Heavy-chain and light-chain mutations in an antibody Fv against a phage protein

Target, a phage protein: MKYYHVTPVKNMVAIQKDGLKPETFLAENIELARAFAVLYGWSPYALFEVNISSNAVVISDDHNEEYFKALLKTDSAKCYMTFNDIAKENLTLLGVWEFDRP
Starting design, residues numbered sequentially along each chain: VH: EVQLQQSGAELVKPGASVKLSCTASGFDITDYLMHWVKQRPEQGLEWIGRINAKAGNTKYDPKFQGKATITADTSSNAAYLQLSSLTSEDTAVYFCARLNGRRNYWGQGTLVTVSS VL: DIVLTQSPASLAVSLGQRATISCRASESDDYEGRNRFHWYQQKPGQPPKLLIYRASNLASGIPTRFSGSGSRTDFTLTINPVEADDVATYYCQQNLRGQVAFGGGTKLEIK

In silico complex, binder last:
């Protein structure tokens, strides 16, 4: 299964080297991940694709899903978390983006 | 509506084992971590451990390694706590809980009394 | 090993005044803005009730006189103004690396 992680660029090199820690937030899609970068004010941000078994994750329920479903015009806006470290081999850097901060 | 219904009070002898149950309604236990928490009379909360019912893997506080065993049955939507080799130190209320994120749910608690 | 040091152990506050409860974590939970640090209220014979999630967010149905602040390893629960219904024991909690820890608790009383 594919999940998505967004982070401030300052963390990118460490993640590429060491992977992701347990209980890292994993968005179900790219649009939700980007929405979290905007919410937290992370610019520039790095976006990773995370390829792991769906048995390795549970719903994290850390956000108001109904708000994000409305914001993104979608039927689902779930985040997940893992129980174990995620090895760097399961990560693909999709890119680095910026947005203006007000 | 989310609810966690726990099994009834237990009166047990030292050296015995007990298995407590927690049945979930309003959500699927395979979607969330299920936790167990101990509270001795007039004492604080102690985390025992948790289970990912989907994969069956567990994690325990070191103090409960070898004392507690957490299992789940996805077909009955229930989690279980087994306590072995009971002593008076195990006399407590035991809670099951869903402690993920912004919405937490707790069972009503199960009193276990270990008495000669 | 996660240790939460909560202070004070007990607190007596006059009605209408401010109560402040502190909790210090042995490890930071502020990785990537994740403050998986929570506050609970527990009354006798009841399970704990969530007050504040992720350091500063008010849980549903909780009065705005409860607030949380802090980051990294130092966190604070504030009750202002204190009302009679607030007599309870308060716990901090942290989730980190699949483990959970609770603070030792703070018993709030009206003086």
């Amino acid at each position: 299964m594919k999940y998505y992680h967004v982070t401030p660029v300052k963390n990118m090199v460490a993640i590429q080297k060491d992977g992701l820690k347990p209980e890292t937030f994993l968005a179900e899609n790219i649009e939700l991940a980007r929405a979290f970068a905007v919410l937290y004010g992370w610019s520039p941000y790095a976006l990773f694709e995370v390829n792991i078994s769906s048995n390795a994750v549970v719903i994290s329920d850390d956000h108001n899903e109904e708000y994000f479903k409305a914001l993104l015009k979608t039927d689902s806006a779930k985040c997940y978390m893992t129980f174990n470290d995620i090895a760097k081999e399961n990560l693909t850097l999709l890119g680095v983006w910026e947005f203006d901060r007000p | 509506e989310v609810q966690l219904q726990q099994s009834g009070a237990e009166l047990v002898k030292p050296g015995a084992s007990v298995k407590l149950s927690c049945t979930a309604s309003g959500f699927d236990i395979t979607d969330y971590l299920m936790h167990w928490v101990k509270q001795r009379p007039e004492q604080g909360l102690e985390w025992i451990g948790r289970i990912n019912a989907k994969a069956g893997n567990t994690k325990y506080d070191p103090k409960f390694q070898g004392k507690a065993t957490i299992t789940a049955d996805t077909s009955s939507n229930a989690a279980y706590l087994q306590l072995s080799s009971l002593t008076s130190e195990d006399t407590a209320v035991y809670f099951c809980a869903r402690l993920n994120g912004r919405r937490n749910y707790w069972g009503q608690g199960t009193l276990v009394t270990v008495s000669s | 090993d996660i240790v939460l040091t909560q202070s004070p152990a007990s607190l007596a506050v006059s009605l209408g005044q401010r109560a402040t409860i502190s909790c210090r974590a042995s490890e930071s939970d502020d990785y990537e803005g994740r403050n998986r640090f929570h506050w609970y209220q527990q009354k006798p014979g009841q399970p704990p009730k969530l007050l504040i999630y992720r350091a500063s967010n008010l849980a549903s149905g909780i009065p705005t006189r409860f607030s949380g602040s802090g980051s990294r390893t130092d966190f604070t629960l504030t009750i202002n103004p204190v009302e009679a219904d607030d007599v309870a024991t308060y716990y901090c909690q942290q989730n980190l690396r699949g483990q959970v820890a609770f603070g030792g608790g703070t018993k709030l009383e009206i003086k």

The structures and effects described here were computed by a prediction model, not measured, and may not reflect real binding.

1. In the first step, the binder was changed by light-chain p.Tyr53His and p.Arg54Tyr, with the starting design as the parent. Light-chain Tyr53, a framework residue beside CDR-L2, made only marginal contact with target Asp62. Light-chain Arg54, in CDR-L2, lay against Asp62 and its side chain hydrogen-bonded to that residue's backbone. What followed for predicted binding was no clear net effect, and the parent was kept. His53 had no steady target contact, while Tyr54 moved onto target Phe25. The salt bridge from light-chain Arg36 to Asp62 was lost, but light-chain Arg34 formed one instead, which may be why the balance held.

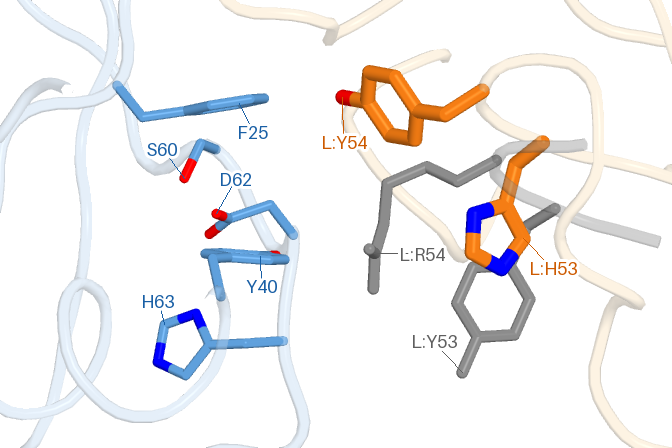
Light-chain p.Arg54Tyr and p.Tyr53His are shown near target Phe25, Asp62 and His63, with the old side chains in gray, the new ones in orange and the target's residues in blue. Here and below, any dashes link polar atoms that lie close in one sampled model; some don't hold up in repeat predictions, and the text doesn't count them.

2. The next step combined heavy-chain p.Leu33Ile, in CDR-H1, with heavy-chain p.Asn100Lys, in CDR-H3. Leu33 sat against target Val58 and Phe83, and the Asn100 side chain hydrogen-bonded to the backbone of target Ile59. The pair was annotated by prediction as probably a worse binder, so the parent stayed. Ile33 kept both of its neighbors. Lys100 gained salt bridges to target Glu23 and Asp62 and touched Met81. However, heavy-chain Asn52 lost its contact with Phe83, and light-chain Arg36 lost Phe25 and its salt bridge to Asp62. The new charge pairs perhaps did not repay those losses.

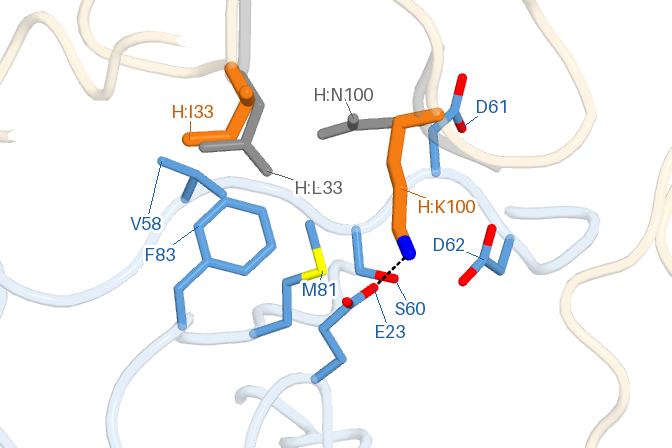
Heavy-chain p.Asn100Lys and p.Leu33Ile are shown with target Glu23, Val58, Asp62, Met81 and Phe83.

3. Two CDR-H1 mutations came next: heavy-chain p.Asp31Asn and p.Tyr32Phe. Asp31 touched target Ile59 and shared a backbone-to-backbone hydrogen bond with it; Tyr32 also rested on Ile59. It was predicted binding that was assessed for this variant, and it was expected to bind about as strongly as the parent, which was kept. Every one of those contacts survived. The likely reason is that neither the charge at 31 nor the hydroxyl at 32 had been making a listed contact.

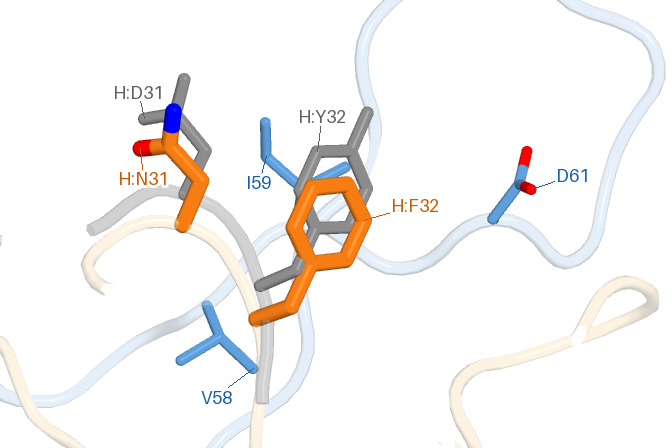
Heavy-chain p.Asp31Asn and p.Tyr32Phe are shown beside target Val58, Ile59 and Asp61.

4. The binder was then changed by heavy-chain p.Asn57Asp, in CDR-H2, and p.Asn100Gly, in CDR-H3. Asn57 was only at the fringe of target Phe83 and Asn84, while Asn100 still held the backbone of Ile59 through its side chain. What followed for predicted binding was enhancement, and this variant became the parent. Asp57 now lay against Phe83 and hydrogen-bonded to Asn84, a reasonable match between two polar side chains. Gly100 had no steady target contact, and the light-chain Arg36 salt bridge to Asp62 was lost. The two mutations were not separated, so neither can be credited alone.

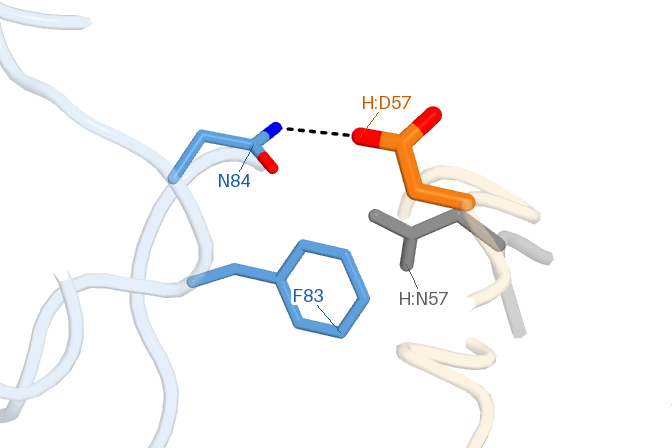
Heavy-chain p.Asn57Asp is shown beside target Phe83 and Asn84.

5. This step joined heavy-chain p.Asp31Lys and p.Asn52Phe with light-chain p.Arg34Tyr. Asp31 contacted Ile59 as before. Asn52, in CDR-H2, touched target Phe83 and hydrogen-bonded through its side chain to the backbone of target Asn55. Light-chain Arg34, in CDR-L1, lay over target Phe25. The annotation, again a prediction, was probably a better binder, and the variant became the parent. Lys31 kept the Ile59 contacts and Tyr34 kept Phe25. Phe52 reached Asn55, Val58 and Phe83, and heavy-chain Arg50 exchanged a salt bridge with Glu23 for a hydrogen bond to Asn84. An aromatic ring at 52 plausibly suits the nonpolar Val58 and Phe83, though the three mutations were never tested apart.

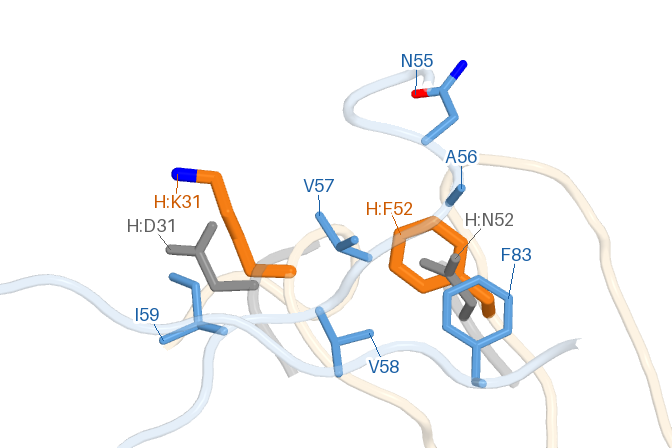
Heavy-chain p.Asn52Phe and p.Asp31Lys are shown with target Asn55, Val58, Ile59 and Phe83.

6. Heavy-chain p.Ala55Leu, in CDR-H2, was paired with heavy-chain p.Arg98Tyr, in CDR-H3. Ala55 made slight contact with target Asn55, and Arg98 formed a salt bridge with target Asp61. Predicted binding to the target was assessed for the variant, which was expected to bind less strongly than the parent; the parent was retained. Leu55 lay more fully on Asn55, and Tyr98 touched and hydrogen-bonded to Asp61. Heavy-chain Arg103 picked up a salt bridge there, but Arg50 lost Asn84, and both Phe52 and Lys54 lost Asn55. One possible reason is that a neutral tyrosine cannot offer the charge that Arg98 gave Asp61.

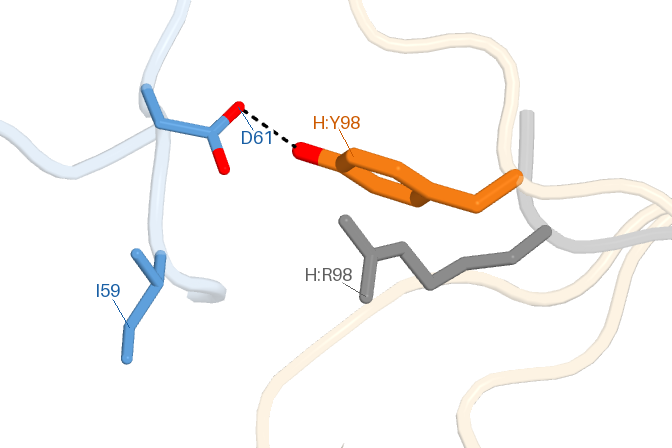
Heavy-chain p.Arg98Tyr is shown beside target Ile59 and Asp61.

7. The binder was changed by heavy-chain p.Arg102Gln, in CDR-H3, and light-chain p.Tyr34His. Arg102 lay against target Asp62, hydrogen-bonded to it through its own backbone, and reached the backbone of target His63 with its side chain. Tyr34 covered Phe25. What followed for predicted binding was impairment, and the parent stood. Gln102 contacted His63 and Asn64 and paired backbone to backbone with Asp61; His34 touched Phe25 and Tyr40. Heavy-chain Arg50 and Asp57 both lost Asn84, and light-chain Arg54 lost its salt bridge to Asp62. Glutamine's lack of positive charge beside acidic residues may have contributed.

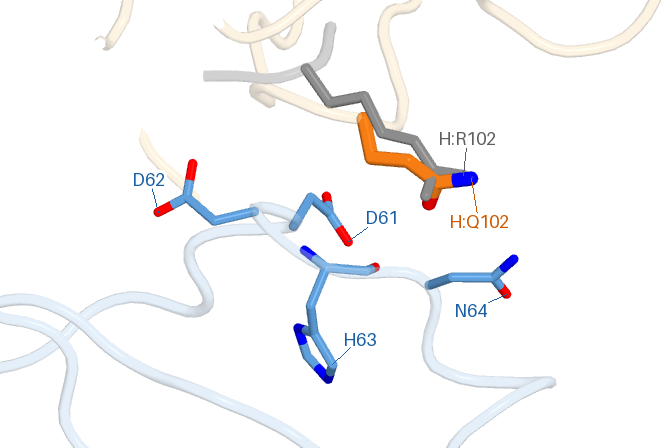
Heavy-chain p.Arg102Gln is shown with target Asp61, Asp62, His63 and Asn64.

8. Heavy-chain p.Phe52Asn was made together with light-chain p.Arg97Ile, in CDR-L3. Phe52 covered target Asn55, Val58 and Phe83, whereas Arg97 only grazed target Pro22. The annotation was probably a much worse binder, as predicted, and the parent was kept. Asn52 held on to Phe83 alone, while Ile97 settled against Pro22. Heavy-chain Arg50 lost Asn84, and light-chain Arg54 lost its salt bridge to Asp62. A small polar side chain probably suits Val58 less well than phenylalanine does, although the share due to Ile97 is unknown.

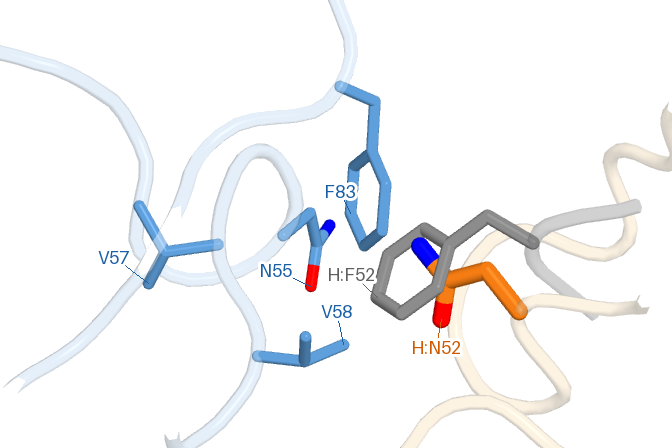
Heavy-chain p.Phe52Asn is shown beside target Asn55, Val58 and Phe83.

9. Three mutations were combined here: heavy-chain p.Lys59Arg, heavy-chain p.Gly101Asn and light-chain p.Tyr34Lys. Lys59, in CDR-H2, was at the edge of Asn84. Gly101, in CDR-H3, hydrogen-bonded to Asp62 through its backbone, and Tyr34 lay on Phe25. Predicted binding was assessed for the variant, which was expected to bind far less strongly than the parent, so the parent remained. Arg59 still made only marginal contact. Asn101 touched and hydrogen-bonded to Asp62, and Lys34 lay against Phe25 and Tyr40. Heavy-chain Arg50 lost Asn84, and light-chain Asn95 lost its hydrogen bond to Glu23. These changes do not clearly account for so large a drop.

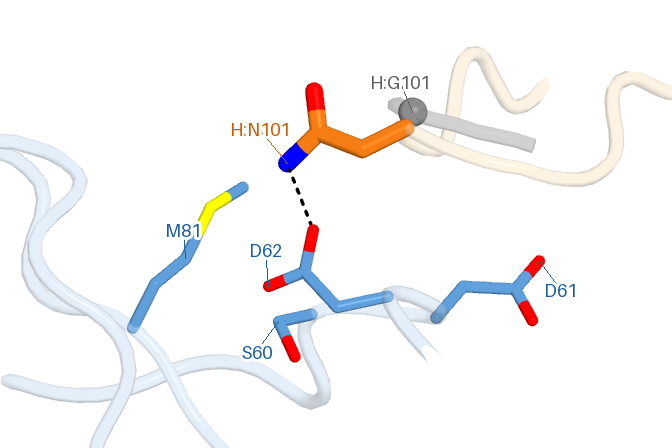
Heavy-chain p.Gly101Asn is shown with target Ser60, Asp61, Asp62 and Met81.

10. The binder was changed by heavy-chain p.Phe52Trp and light-chain p.Arg36Asn. Phe52 covered Asn55, Val58 and Phe83. Light-chain Arg36, in CDR-L1, lay against Glu23, formed a salt bridge with it and hydrogen-bonded to its backbone. What followed for predicted binding was severe impairment, and the parent was kept. Trp52 retained all three neighbors. Asn36 kept only a hydrogen bond to Glu23, and light-chain Asn95 lost Glu23 altogether. The missing positive charge opposite Glu23 is a likely contributor, but Trp52 cannot be cleared.

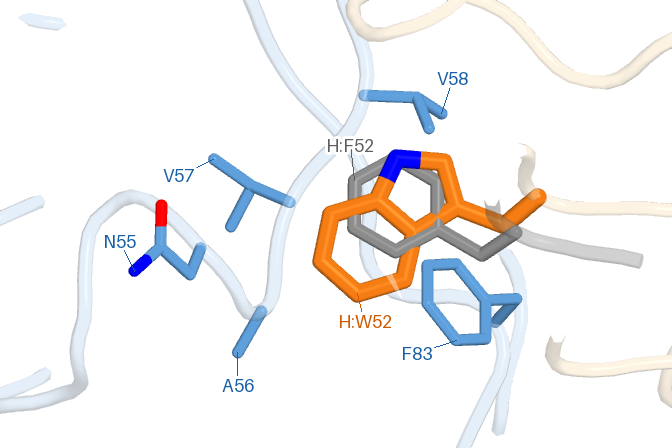
Heavy-chain p.Phe52Trp is shown with target Asn55, Val58 and Phe83.

11. This step brought heavy-chain p.Leu33Val together with light-chain p.Tyr31Leu and p.Gly98Thr. Leu33 touched Val58 and Phe83. Light-chain Tyr31, in CDR-L1, lay on target Lys21 and hydrogen-bonded to its backbone, while Gly98, in CDR-L3, was at the margin of Pro22. The predicted annotation was probably a much worse binder, and the parent stayed. Val33 kept only Val58, and Leu31 kept no more than a weak touch on Asn11. Thr98 gained contact with Glu23 and Phe83. Leucine cannot hydrogen-bond through its side chain, which may explain part of the loss.

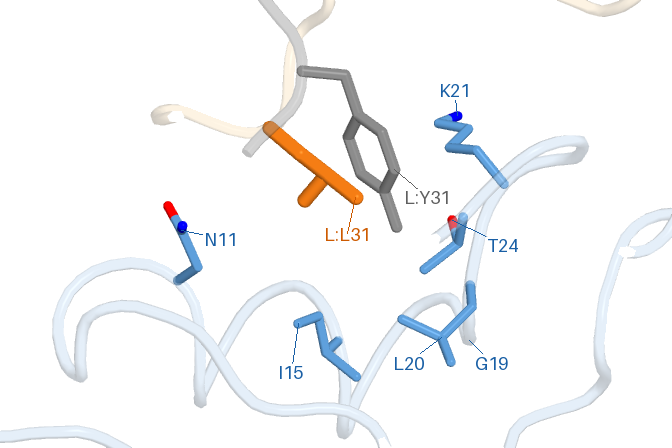
Light-chain p.Tyr31Leu is shown beside target Asn11, Ile15, Gly19 and Lys21.

12. Light-chain p.Glu32Gln, in CDR-L1, was made with light-chain p.Arg54Met. Glu32 hydrogen-bonded to target His5 and Thr7 and also touched Asn11; Arg54 formed a salt bridge with Asp62. Predicted binding was assessed for the variant, and it was expected to bind less strongly than the parent, which was retained. The Gln32 side chain switched to the backbones of Glu23 and Phe25. Met54 still touched Asp62 but, being uncharged, could not keep the salt bridge. In step 1, light-chain Arg34 had covered for that loss; position 34 was now tyrosine, a plausible reason for the different result.

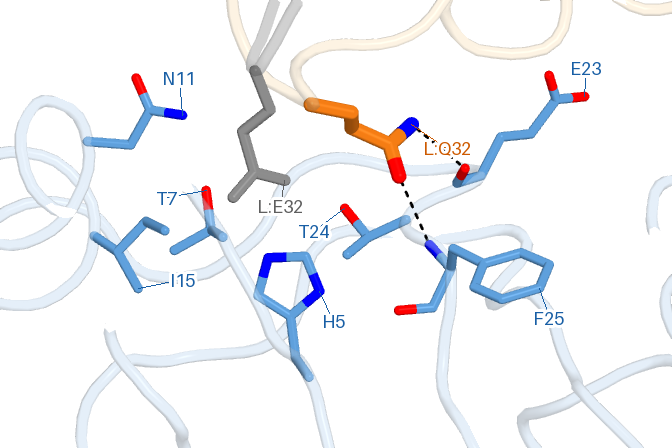
Light-chain p.Glu32Gln is shown with target His5, Thr7, Asn11, Glu23 and Phe25.

13. The binder was changed by heavy-chain p.Leu33Trp and p.Phe52Leu. The old residues shared Val58 and Phe83, and Phe52 also reached Asn55. What followed for predicted binding was severe impairment, and the parent was kept. Trp33 touched Glu23, Val58, Met81 and Phe83, while Leu52 gave up Asn55. Heavy-chain Arg50 and Asp57 both lost their hydrogen bonds to Asn84. The bulk of tryptophan may have disturbed its neighbors despite its own added contacts.

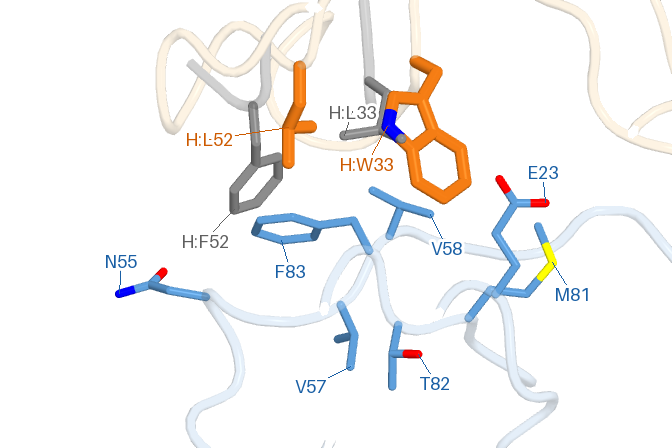
Heavy-chain p.Leu33Trp and p.Phe52Leu are shown with target Glu23, Asn55, Val58, Met81 and Phe83.

14. Heavy-chain p.Lys31Tyr was paired with heavy-chain p.Arg102Ile. Lys31 held Ile59 by contact and a backbone pair. Arg102 lay on Asp62, with its side chain hydrogen-bonded to the backbone of His63. By prediction, the annotation was probably a worse binder, and the parent stayed. Tyr31 repeated the Ile59 contacts exactly. Ile102 touched Asp62 and His63 but lost the side-chain hydrogen bond, which isoleucine cannot make; that is the likelier source of the decline.

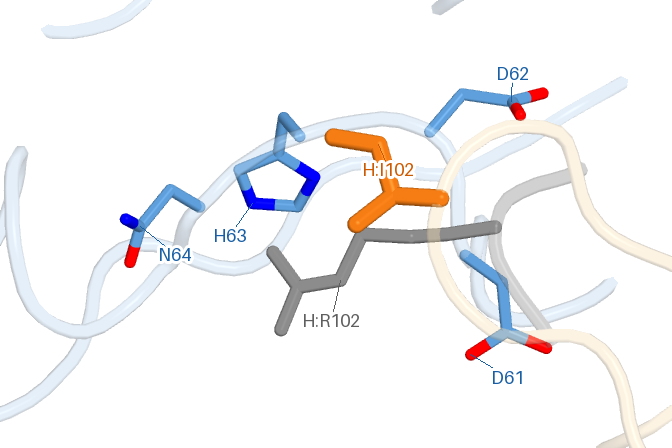
Heavy-chain p.Arg102Ile is shown with target Asp61, Asp62, His63 and Asn64.

15. Heavy-chain p.Ala55Ile was combined with light-chain p.Tyr53Gly. Ala55 had slight contact with Asn55, and Tyr53 was at the edge of Asp62. Predicted binding was assessed for the variant, which was expected to bind more strongly than the parent and took its place. Ile55 lay firmly against Asn55, and Gly53 had no steady target contact. Heavy-chain Arg102 also spread onto His63 and Asn64. Isoleucine offers more surface than alanine, but Leu55 did too in step 6, so the gain cannot be assigned to this position alone.

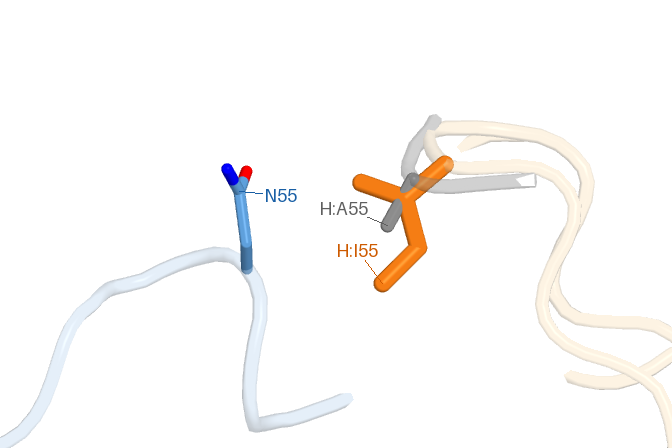
Heavy-chain p.Ala55Ile is shown beside target Asn55.

16. The binder was changed by heavy-chain p.Leu33Ile and light-chain p.Tyr31Trp. Leu33 touched Val58 and Phe83. Tyr31 lay against Asn11, Ile15 and Lys21, and its side chain hydrogen-bonded to the backbone of Gly19. What followed for predicted binding was severe impairment, and the parent was kept. Ile33 retained only Val58. Trp31 retained Ile15 and Lys21 but lost Asn11 and the hydrogen bond to Gly19. Light-chain Asp30 and Arg54 also lost their salt bridges, to Lys21 and Asp62. The loss of tyrosine's hydroxyl may have mattered.

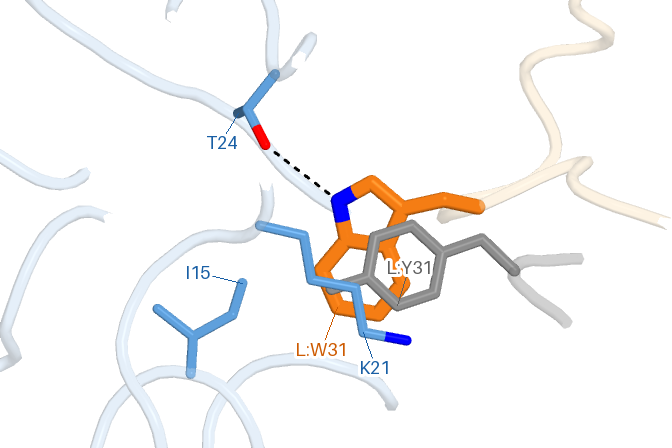
Light-chain p.Tyr31Trp is shown with target Ile15, Lys21 and Thr24, the old binder being laid onto the new pose.

The best design overall was the variant from step 15, predicted to bind far more strongly than the starting design: VH: EVQLQQSGAELVKPGASVKLSCTASGFDITKYLMHWVKQRPEQGLEWIGRIFAKIGDTKYDPKFQGKATITADTSSNAAYLQLSSLTSEDTAVYFCARLGGRRNYWGQGTLVTVSS VL: DIVLTQSPASLAVSLGQRATISCRASESDDYEGYNRFHWYQQKPGQPPKLLIGRASNLASGIPTRFSGSGSRTDFTLTINPVEADDVATYYCQQNLRGQVAFGGGTKLEIK

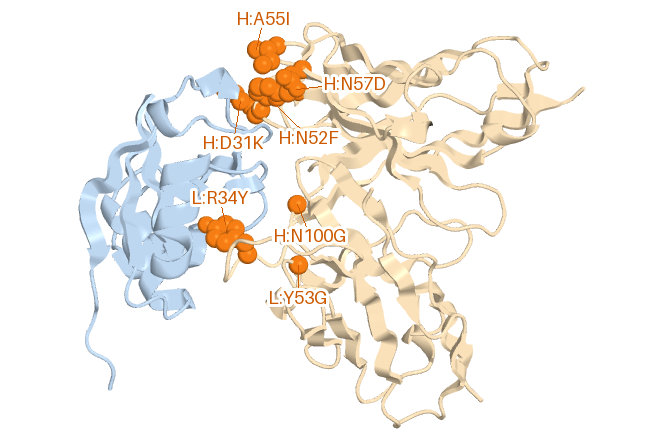
The whole final complex is shown with the target in pale blue, the binder in pale orange and the side chains that differ from the start as orange spheres.

What this target wants from a binder, as far as the predictions favor anything, is a nonpolar heavy-chain center flanked by well-placed charges. At the center, Val58 and Phe83 favored heavy-chain Leu33 and Phe52. Isoleucine, valine and tryptophan at 33, and asparagine, tryptophan and leucine at 52, appeared only in weaker variants, though always with other mutations. Nearby, Asp57 suited Asn84 and Ile55 suited Asn55, with the same caution about shared credit.

The acidic stretch at Asp61 and Asp62 favored arginine at heavy-chain 98 and 102 and at light-chain 54. Removing charge at 98 or 102 accompanied weaker predictions; at light-chain 54 it was tolerated only while Arg34 could step in. Light-chain Arg36 appeared to serve Glu23 in the same way.

Light-chain Tyr31 seemed to need both its ring and its hydroxyl, near Ile15, Gly19 and Lys21. Tyr34 was favored over histidine or lysine, and Glu32 over glutamine, again only in combinations. Heavy-chain 31 was more forgiving, since its hold on Ile59 includes a backbone pair that every side chain tried there preserved. Heavy-chain 100 accepted glycine, so its original hydrogen bond looked dispensable.

The main things to avoid are uncharged replacements for the arginines facing acidic residues, and small polar side chains against Val58. New contacts alone are also a poor guide: Trp33 and Lys100 both gained them in variants predicted to be weaker.